The target was a NUDIX domain-containing protein from the Bacteroidota/Chlorobiota group.

Target sequence: MKKLIDVYPYRVDGKNVEFLILKRSSKKIYAHQWRMVGGKVQENEQYWKAALRELKEEISISPIKFWTVPSLNNFYEHSSDSIHHIPAFAAQMDSNDDNISLDDEHSGYYWVKADQINEYIHWPEQRRLIKMIDDILTNQQILPEWIIDIK

Starting minibinder: GLGKFLKLAYSYAAEEIPDKELFEEYLADKGIEDDEDDSVTEAEKELDAMLMAKDFIAWAKANQ

This is the structural model for those sequences.
């Protein structure tokens, strides 16, 4: 059974929160579709380390704050009779760092607000998690126990 | 032949445009290569196949 992670990179400028979405390369299956950062957890790799690795591989920059979202991308898949629990991580990027360099699986990126996300992201649990992160950042606060020490 | 994912995408598209040769032309025009993706769930693959089918239909109508 493969293990997966999702990463939600965001930036903050005052009260404005924007999420990074990546466009799949035209030379890959799922061409021209928009995706969050994500991928497989490797053998003997912790979930949070896989999330940082995928983020670095896909956009080439490191977050200034990294935390576990207090929910999962969860669903039942009847075709395989599987229950998926995909950990979600939020990654604050420096709003002054525009040195994003995409891997060859992606051809572009946008920074979008949560209220525009449904134009690009179609998976319901990812939409829900983006709104949850936005609400935490704008109306609540990140609990210390969620913050992962990435030093 | 088409791999598993692209067959699924064509199966959705064929309900409106049952033209496999045109679908293969679309793949070539967009530079889409048949590849294996082990980083997503089967449910996500189904959603993605439906999205590809919609894109092909739009492309095909624009090129009529």
């Amino acid at each position: 059974m493969k293990k997966l992670i999702d990463v939600y990179p965001y930036r903050v400028d005052g009260k404005n929160v924007e999420f990074l979405i990546l466009k799949r390369s035209s030379k890959k299956i799922y061409a021209h579709q928009w995706r969050m950062v994500g991928g497989k957890v490797q053998e003997n790799e912790q979930y949070w380390k896989a999330a940082l690795r995928e983020l670095k591989e896909e956009i080439s920059i490191s977050p200034i704050k990294f935390w576990t979202v207090p929910s999962l991308n969860n669903f039942y898949e009847h075709s395989s009779d599987s229950i998926h629990h995909i950990p979600a991580f939020a990654a604050q990027m420096d709003s002054n760092d525009d040195n994003i360099s995409l891997d060859d699986e992606h051809s572009g990126y946008y920074w979008v607000k949560a209220d525009q996300i449904n134009e690009y992201i179609h998976w319901p649990e990812q939409r829900r998690l983006i709104k949850m992160i936005d609400d935490i950042l704008t109306n609540q606060q990140i609990l210390p126990e969620w913050i992962i020490d990435i030093k | 032949g088409l791999g598993k994912f692209l067959k699924l995408a064509y199966s959705y598209a064929a309900e409106e445009i049952p033209d496999k040769e045109l679908f293969e032309e679309y793949l070539a025009d967009k530079g889409i290569e048949d590849d294996e993706d082990d980083s997503v769930t089967e449910a996500e693959k189904e959603l993605d196949a439906m999205l590809m089918a919609k894109d092909f239909i739009a492309w095909a109508k624009a090129n009529q």

All structures and binding effects described here were computed rather than measured, so however plausible, they remain predictions.

## E33Q+D48Y

Binder loop residue E33 only grazed target K27, K28 and I29. D48, in helix 3, lay against target Y30 and Q33, with a backbone hydrogen bond to the latter and a salt bridge to target R35. The E33Q+D48Y variant showed better predicted binding and became the baseline.

Binder Q33 rested on target K27 and made a backbone-to-backbone hydrogen bond with S26, while binder K30, G31 and I32 also gained contacts. Y48 still met target Y30 and Q33, without the salt bridge. A better-seated loop or the larger aromatic surface could explain the gain.

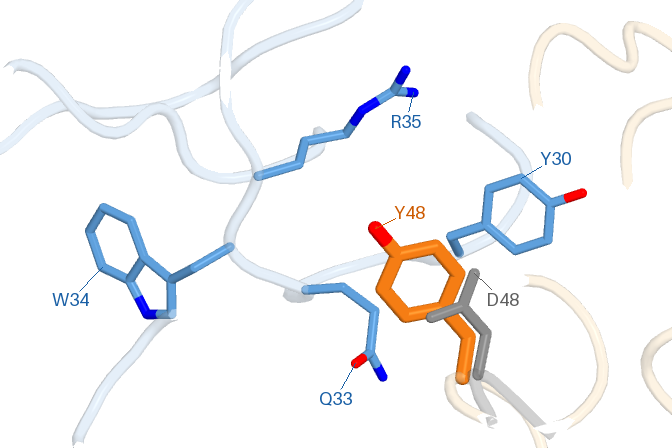
D48Y beside target Y30, Q33, W34 and R35, with the old side chain in gray, the new one in orange and the target's residues in blue. Here and below, any dashes link polar atoms that lie close in one sampled model; only those that persist from model to model count as bonds in the text.

## V40F

Binder loop residue V40 touched target Y30 and formed a backbone hydrogen bond with K2. Introducing V40F left the predicted affinity about the same, and the baseline stayed. The ring kept both contacts and also reached target R24 and R35, so there was apparently room for it but little net benefit.

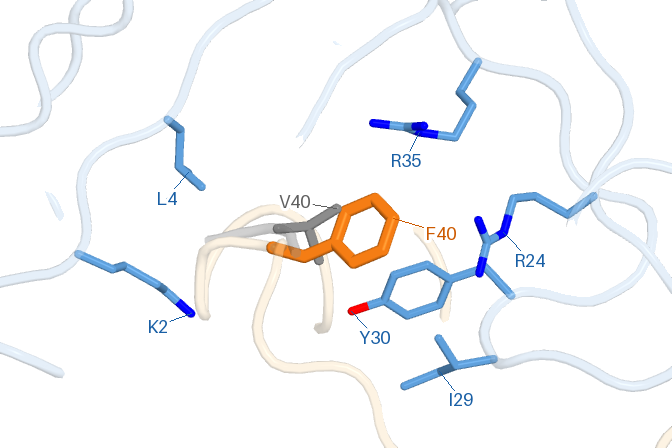
V40F with target K2, L4, R24, I29, Y30 and R35.

## E44D

E44, in binder helix 3, lay against target W123. The E44D mutant was expected to bind far less avidly than the baseline and was dropped. It could not be placed reliably on the target. Aspartate keeps the charge but is one methylene shorter, which suggested that reach or helix stability mattered here.

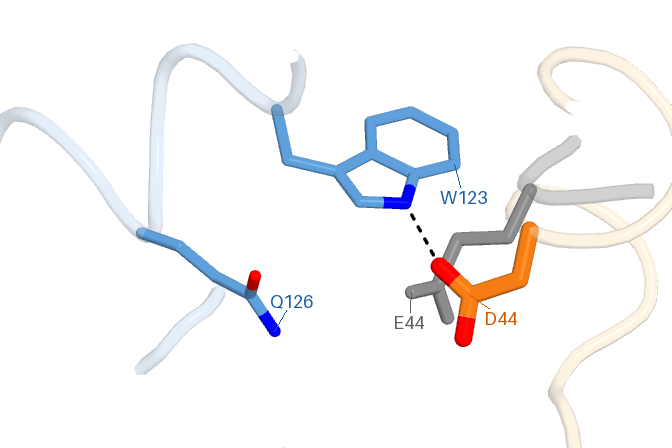
E44D near target W123 and Q126.

## E44N

This mutation replaced the same binder glutamate, next to target W123, with a neutral amide. Once E44N was in the sequence, predicted affinity was far lower, and the baseline kept E44. The binding mode was again uncertain. Asparagine and aspartate are both shorter and poorer helix formers than glutamate, a likelier common cause than charge.

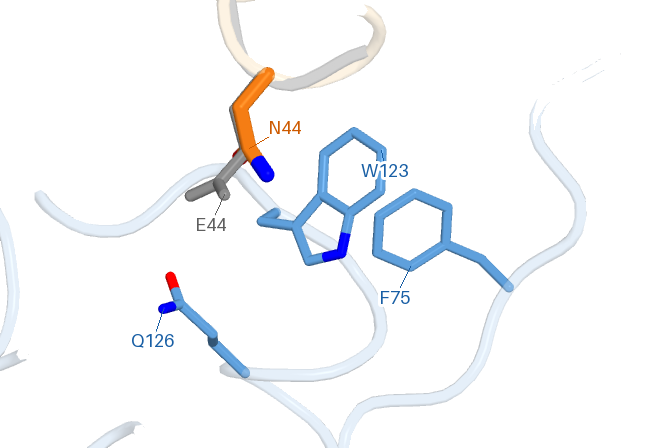
E44N near target F75, W123 and Q126.

## S39Q+L47G

Binder loop residue S39 brushed target L4, R35, G39 and K40, while L47 in helix 3 sat against target H122 and W123. The S39Q+L47G variant showed far poorer predicted binding and was discarded. No dependable complex emerged. Glycine may have removed useful packing and loosened the helix, or glutamine may have crowded the loop.

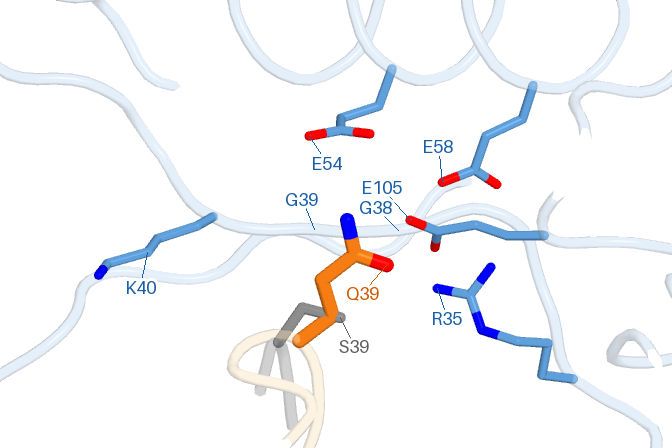
S39Q with target R35, G38, G39, K40, E54, E58 and E105.

## L51V

L51, in binder helix 3, contacted target Q33 and H122. Introducing L51V raised the predicted affinity, and this mutant became the baseline. Valine kept both partners. Elsewhere, binder D37 came to rest on target Y30 and binder E44 moved off target W123. The smaller hydrophobic side chain perhaps let the helix settle more comfortably.

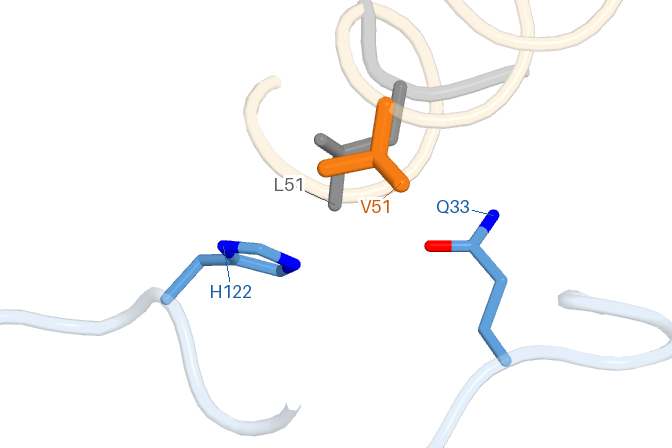
L51V against target Q33 and H122.

## T41R+E42K

Binder T41, just before helix 3, nestled against target F75 and H84, and binder E42 had a backbone hydrogen bond with target E77. The T41R+E42K mutant was expected to bind far less avidly than the baseline and was not kept. Its position on the target was unresolved. Arginine may have been too long for the threonine site. Positive charge at the start of a helix also opposes the helix dipole, which could have outweighed any attraction to E77.

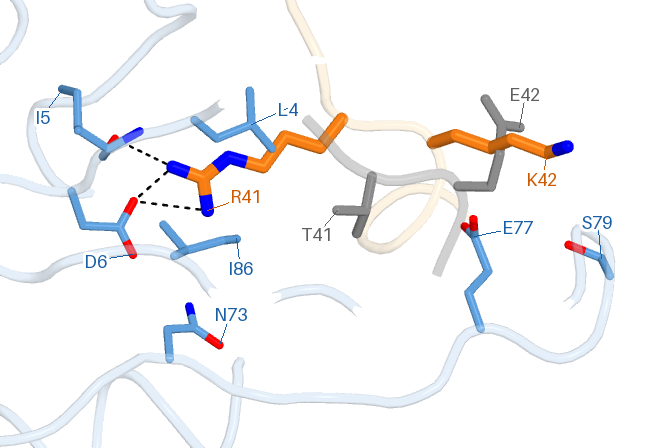
T41R+E42K with target L4, I5, D6, N73, E77, S79 and I86.

## I32Y+D37E

In the binder loop, I32 touched target A31 and H32, and D37 touched target I29 and Y30. With I32Y+D37E in the sequence, predicted affinity was lower, so the baseline stood. E37 kept its partners and added a salt bridge to target R24, while Y32 held A31 but lost H32. The tyrosine may have fitted less well, although neither mutation was tested alone.

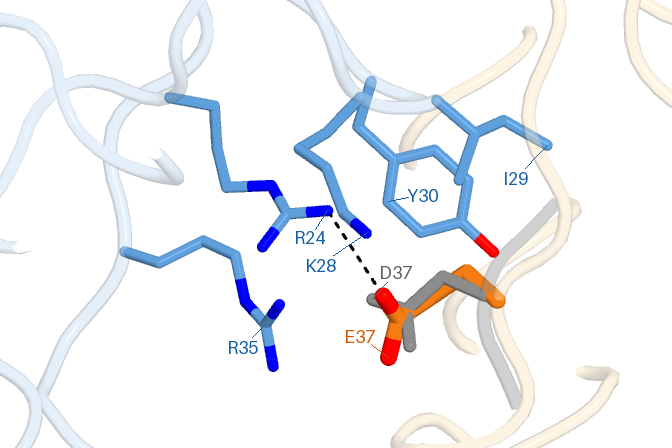
D37E with target R24, K28, I29, Y30 and R35.

## F56Y

F56, in binder helix 3, had no lasting contact with the target. The F56Y variant showed poorer predicted binding and was set aside. Tyrosine made no lasting contact either, but binder Q33 slipped off target K27 and binder E42 gained contact with target E77. The effect was probably indirect, with the hydroxyl disturbing the binder's own packing.

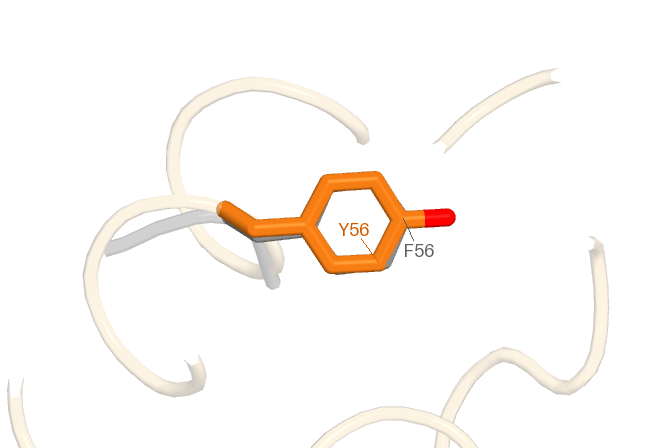
F56Y, with no target residue close enough to be drawn.

## D38W+L47Q

Binder loop residue D38 formed a salt bridge with target K40 and a backbone hydrogen bond with K2. Binder L47 lay on target H122 and W123. Introducing D38W+L47Q lowered the predicted affinity, and neither mutation was kept.

W38 retained the K2 bond but left K40 for target I29 and Y30. Q47 kept leucine's partners, and binder E44 gained contacts with target N73 and W123 but approached the like-charged D6. The lost salt bridge, the repulsion or a polar group against the two rings could each have contributed.

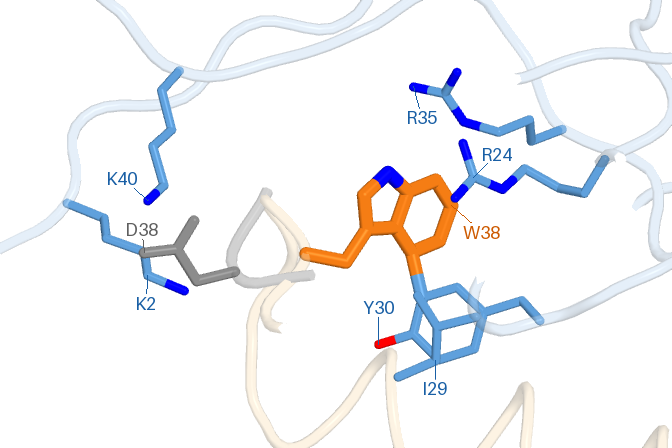
D38W with target K2, R24, I29, Y30, R35 and K40.

## E36A

Binder loop residue E36 made only glancing contact with target I29. The E36A mutant was expected to bind less avidly than the baseline and went no further. Alanine likewise grazed I29, while binder D37 lost target Y30 and binder E44 regained target W123. These shifts gave no clear explanation, though the acid may have complemented this lysine-rich part of the target from a distance.

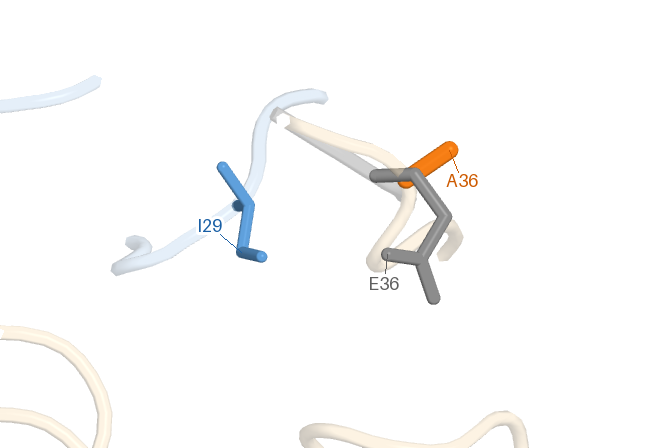
E36A beside target I29.

## D35W

D35, in the binder loop, rested on target K28 and I29. Once D35W was in the sequence, predicted affinity was far lower, and the aspartate was retained. Tryptophan touched the same residues, but binder Q33 lost target K27. The contacts hardly accounted for so large a drop. A small acid probably suited the neighboring target lysines and the loop's shape better than a bulky neutral ring.

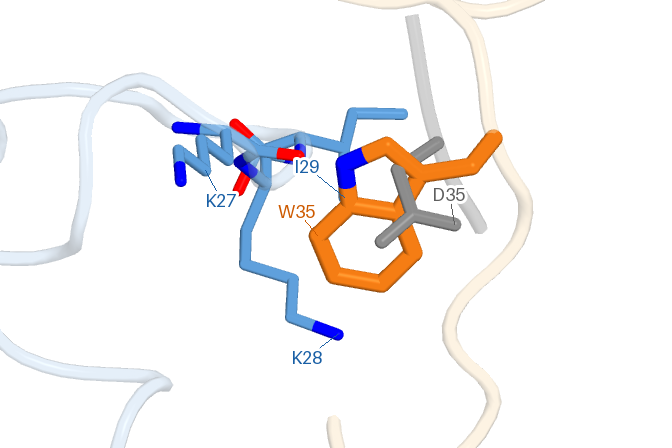
D35W with target K27, K28 and I29.

## S39P+Y48E

Binder S39 lightly touched target K2, L4, R35, G39 and K40. Binder Y48 lay on target Y30 and Q33, with a backbone hydrogen bond to the latter. The S39P+Y48E variant showed far poorer predicted binding and was dropped. The complex could not be modelled with confidence. Proline may have distorted the loop, or glutamate may have failed to replace the ring's broad packing surface.

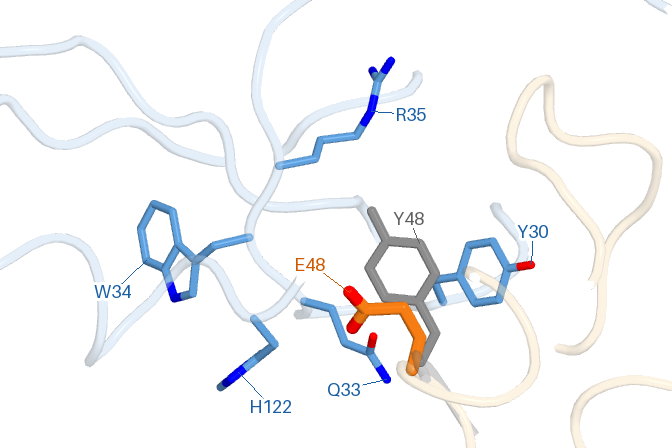
Y48E with target Y30, Q33, W34, R35 and H122.

## K30H+Y48L

K30, in binder helix 2, had a backbone hydrogen bond with target H32, and binder Y48 engaged target Y30 and Q33. Introducing K30H+Y48L sharply lowered the predicted affinity, leaving the baseline in place.

Both new residues kept those contacts, and the histidine also leaned on target H32. However, binder Q33 lost its bond to target S26, and binder D35 came away from target K28 and I29. The loss of this loop's grip was a plausible cause, and either mutation could have triggered it.

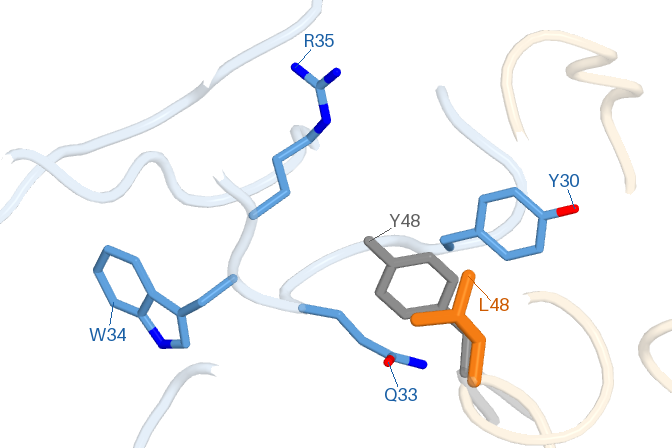
Y48L with target Y30, Q33, W34 and R35.

## K20E+V40F

K20, in binder helix 2, had no persistent target contact. Binder V40 still touched target Y30 and formed its backbone bond with K2. The K20E+V40F mutant was expected to bind more avidly than the baseline and replaced it.

E20 also stayed clear of the target. F40 kept the K2 bond and spread across target I29, Y30 and R35, while binder E44 gained contact with Y30 and a salt bridge to R35. Binder D37 left target Y30 and neared the like-charged E105. V40F alone had made little difference before L51V was present, so the gain could have come from the charge reversal, the changed background or the combination.

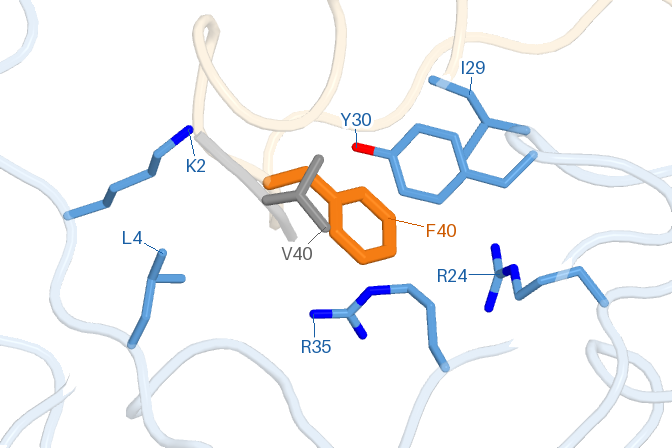
V40F with target K2, L4, R24, I29, Y30 and R35.

## L47V

Binder L47 sat against the rings of target H122 and W123. With L47V in the sequence, predicted affinity was higher, and the mutation entered the baseline. Valine kept the same partners, so no new contact explained the gain. Unlike glycine or glutamine, it offered a compact hydrophobic side chain, which may have fitted more snugly than leucine.

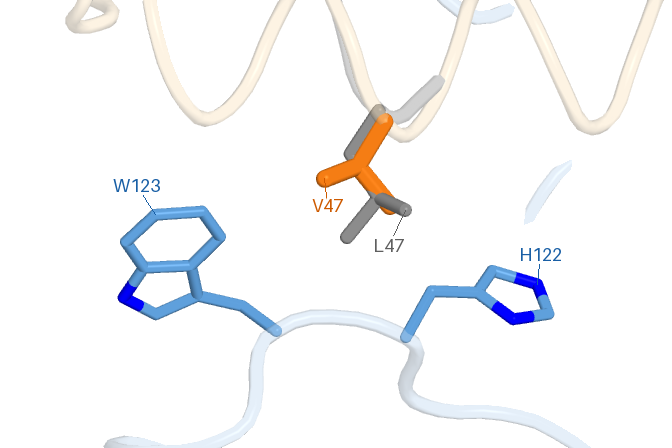
L47V against target H122 and W123.

## D35P

Binder D35 now rested on target K28 and hydrogen-bonded to the backbone of I29. The D35P variant showed far poorer predicted binding and was not kept. Proline touched target K27 and K28 but lost the I29 bond. Like tryptophan, it removed a small, charged hydrogen-bond acceptor beside the lysines, and it may also have constrained the loop.

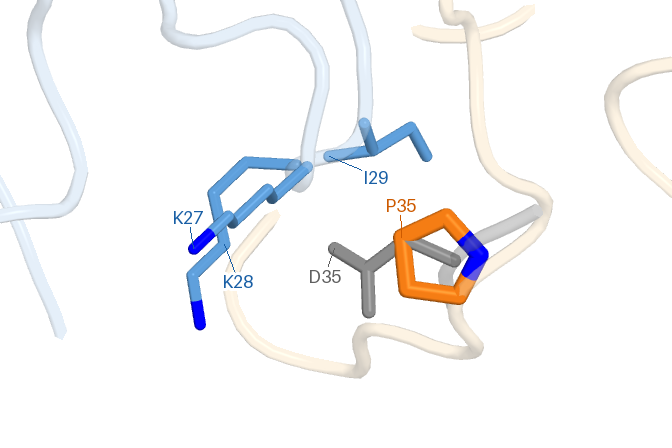
D35P with target K27, K28 and I29.

## Best design and the target's preferences

The best design carried K20E+E33Q+V40F+L47V+D48Y+L51V. It had a confidently modelled interface and was predicted to bind far better than the starting design.

Final sequence: GLGKFLKLAYSYAAEEIPDEELFEEYLADKGIQDDEDDSFTEAEKEVYAMVMAKDFIAWAKANQ

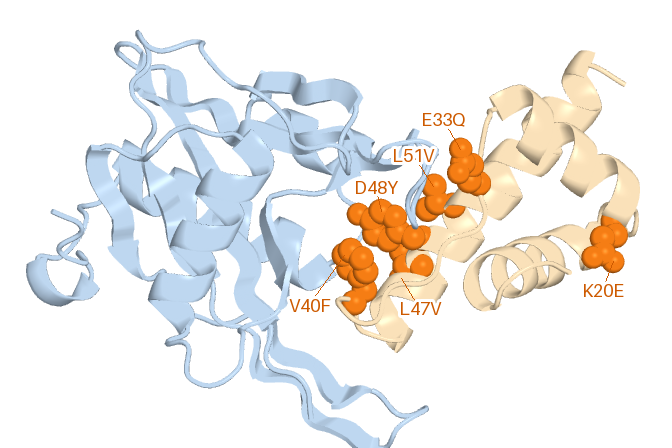
The final complex, with the target in pale blue, the binder in pale orange and side chains that differ from the start as orange spheres.

The predictions favored an interface carried by the binder's long loop and helix 3. Along helix 3, they preferred compact hydrophobic valines at 47 and 51, facing target H122, W123 and Q33. Tyrosine at 48 lay against target Y30, Q33, R35 and H122 and hydrogen-bonded to the W34 backbone, though it was never tested alone. Position 44 called for glutamate, which ultimately paired with target R35. Binder T41, E42 and A43 covered the patch around target F75, E77 and H84.

In the loop, the predictions favored backbone hydrogen bonds from binder residues 30, 31 and 33 to target H32 and S26. They also favored keeping the acids: D35 beside target K28, E36 nearby and D38 paired with target K40. Phenylalanine at 40 fitted against target I29, Y30 and R35, but helped only in combination, if at all.

The clearest things to avoid, by these predictions, were aspartate or asparagine at 44, tryptophan or proline at 35, alanine at 36 and tyrosine at 56. Basic residues at 41 and 42, replacements for S39 or Y48, and glycine or glutamine at 47 fared poorly in double mutants, so their individual effects remained uncertain.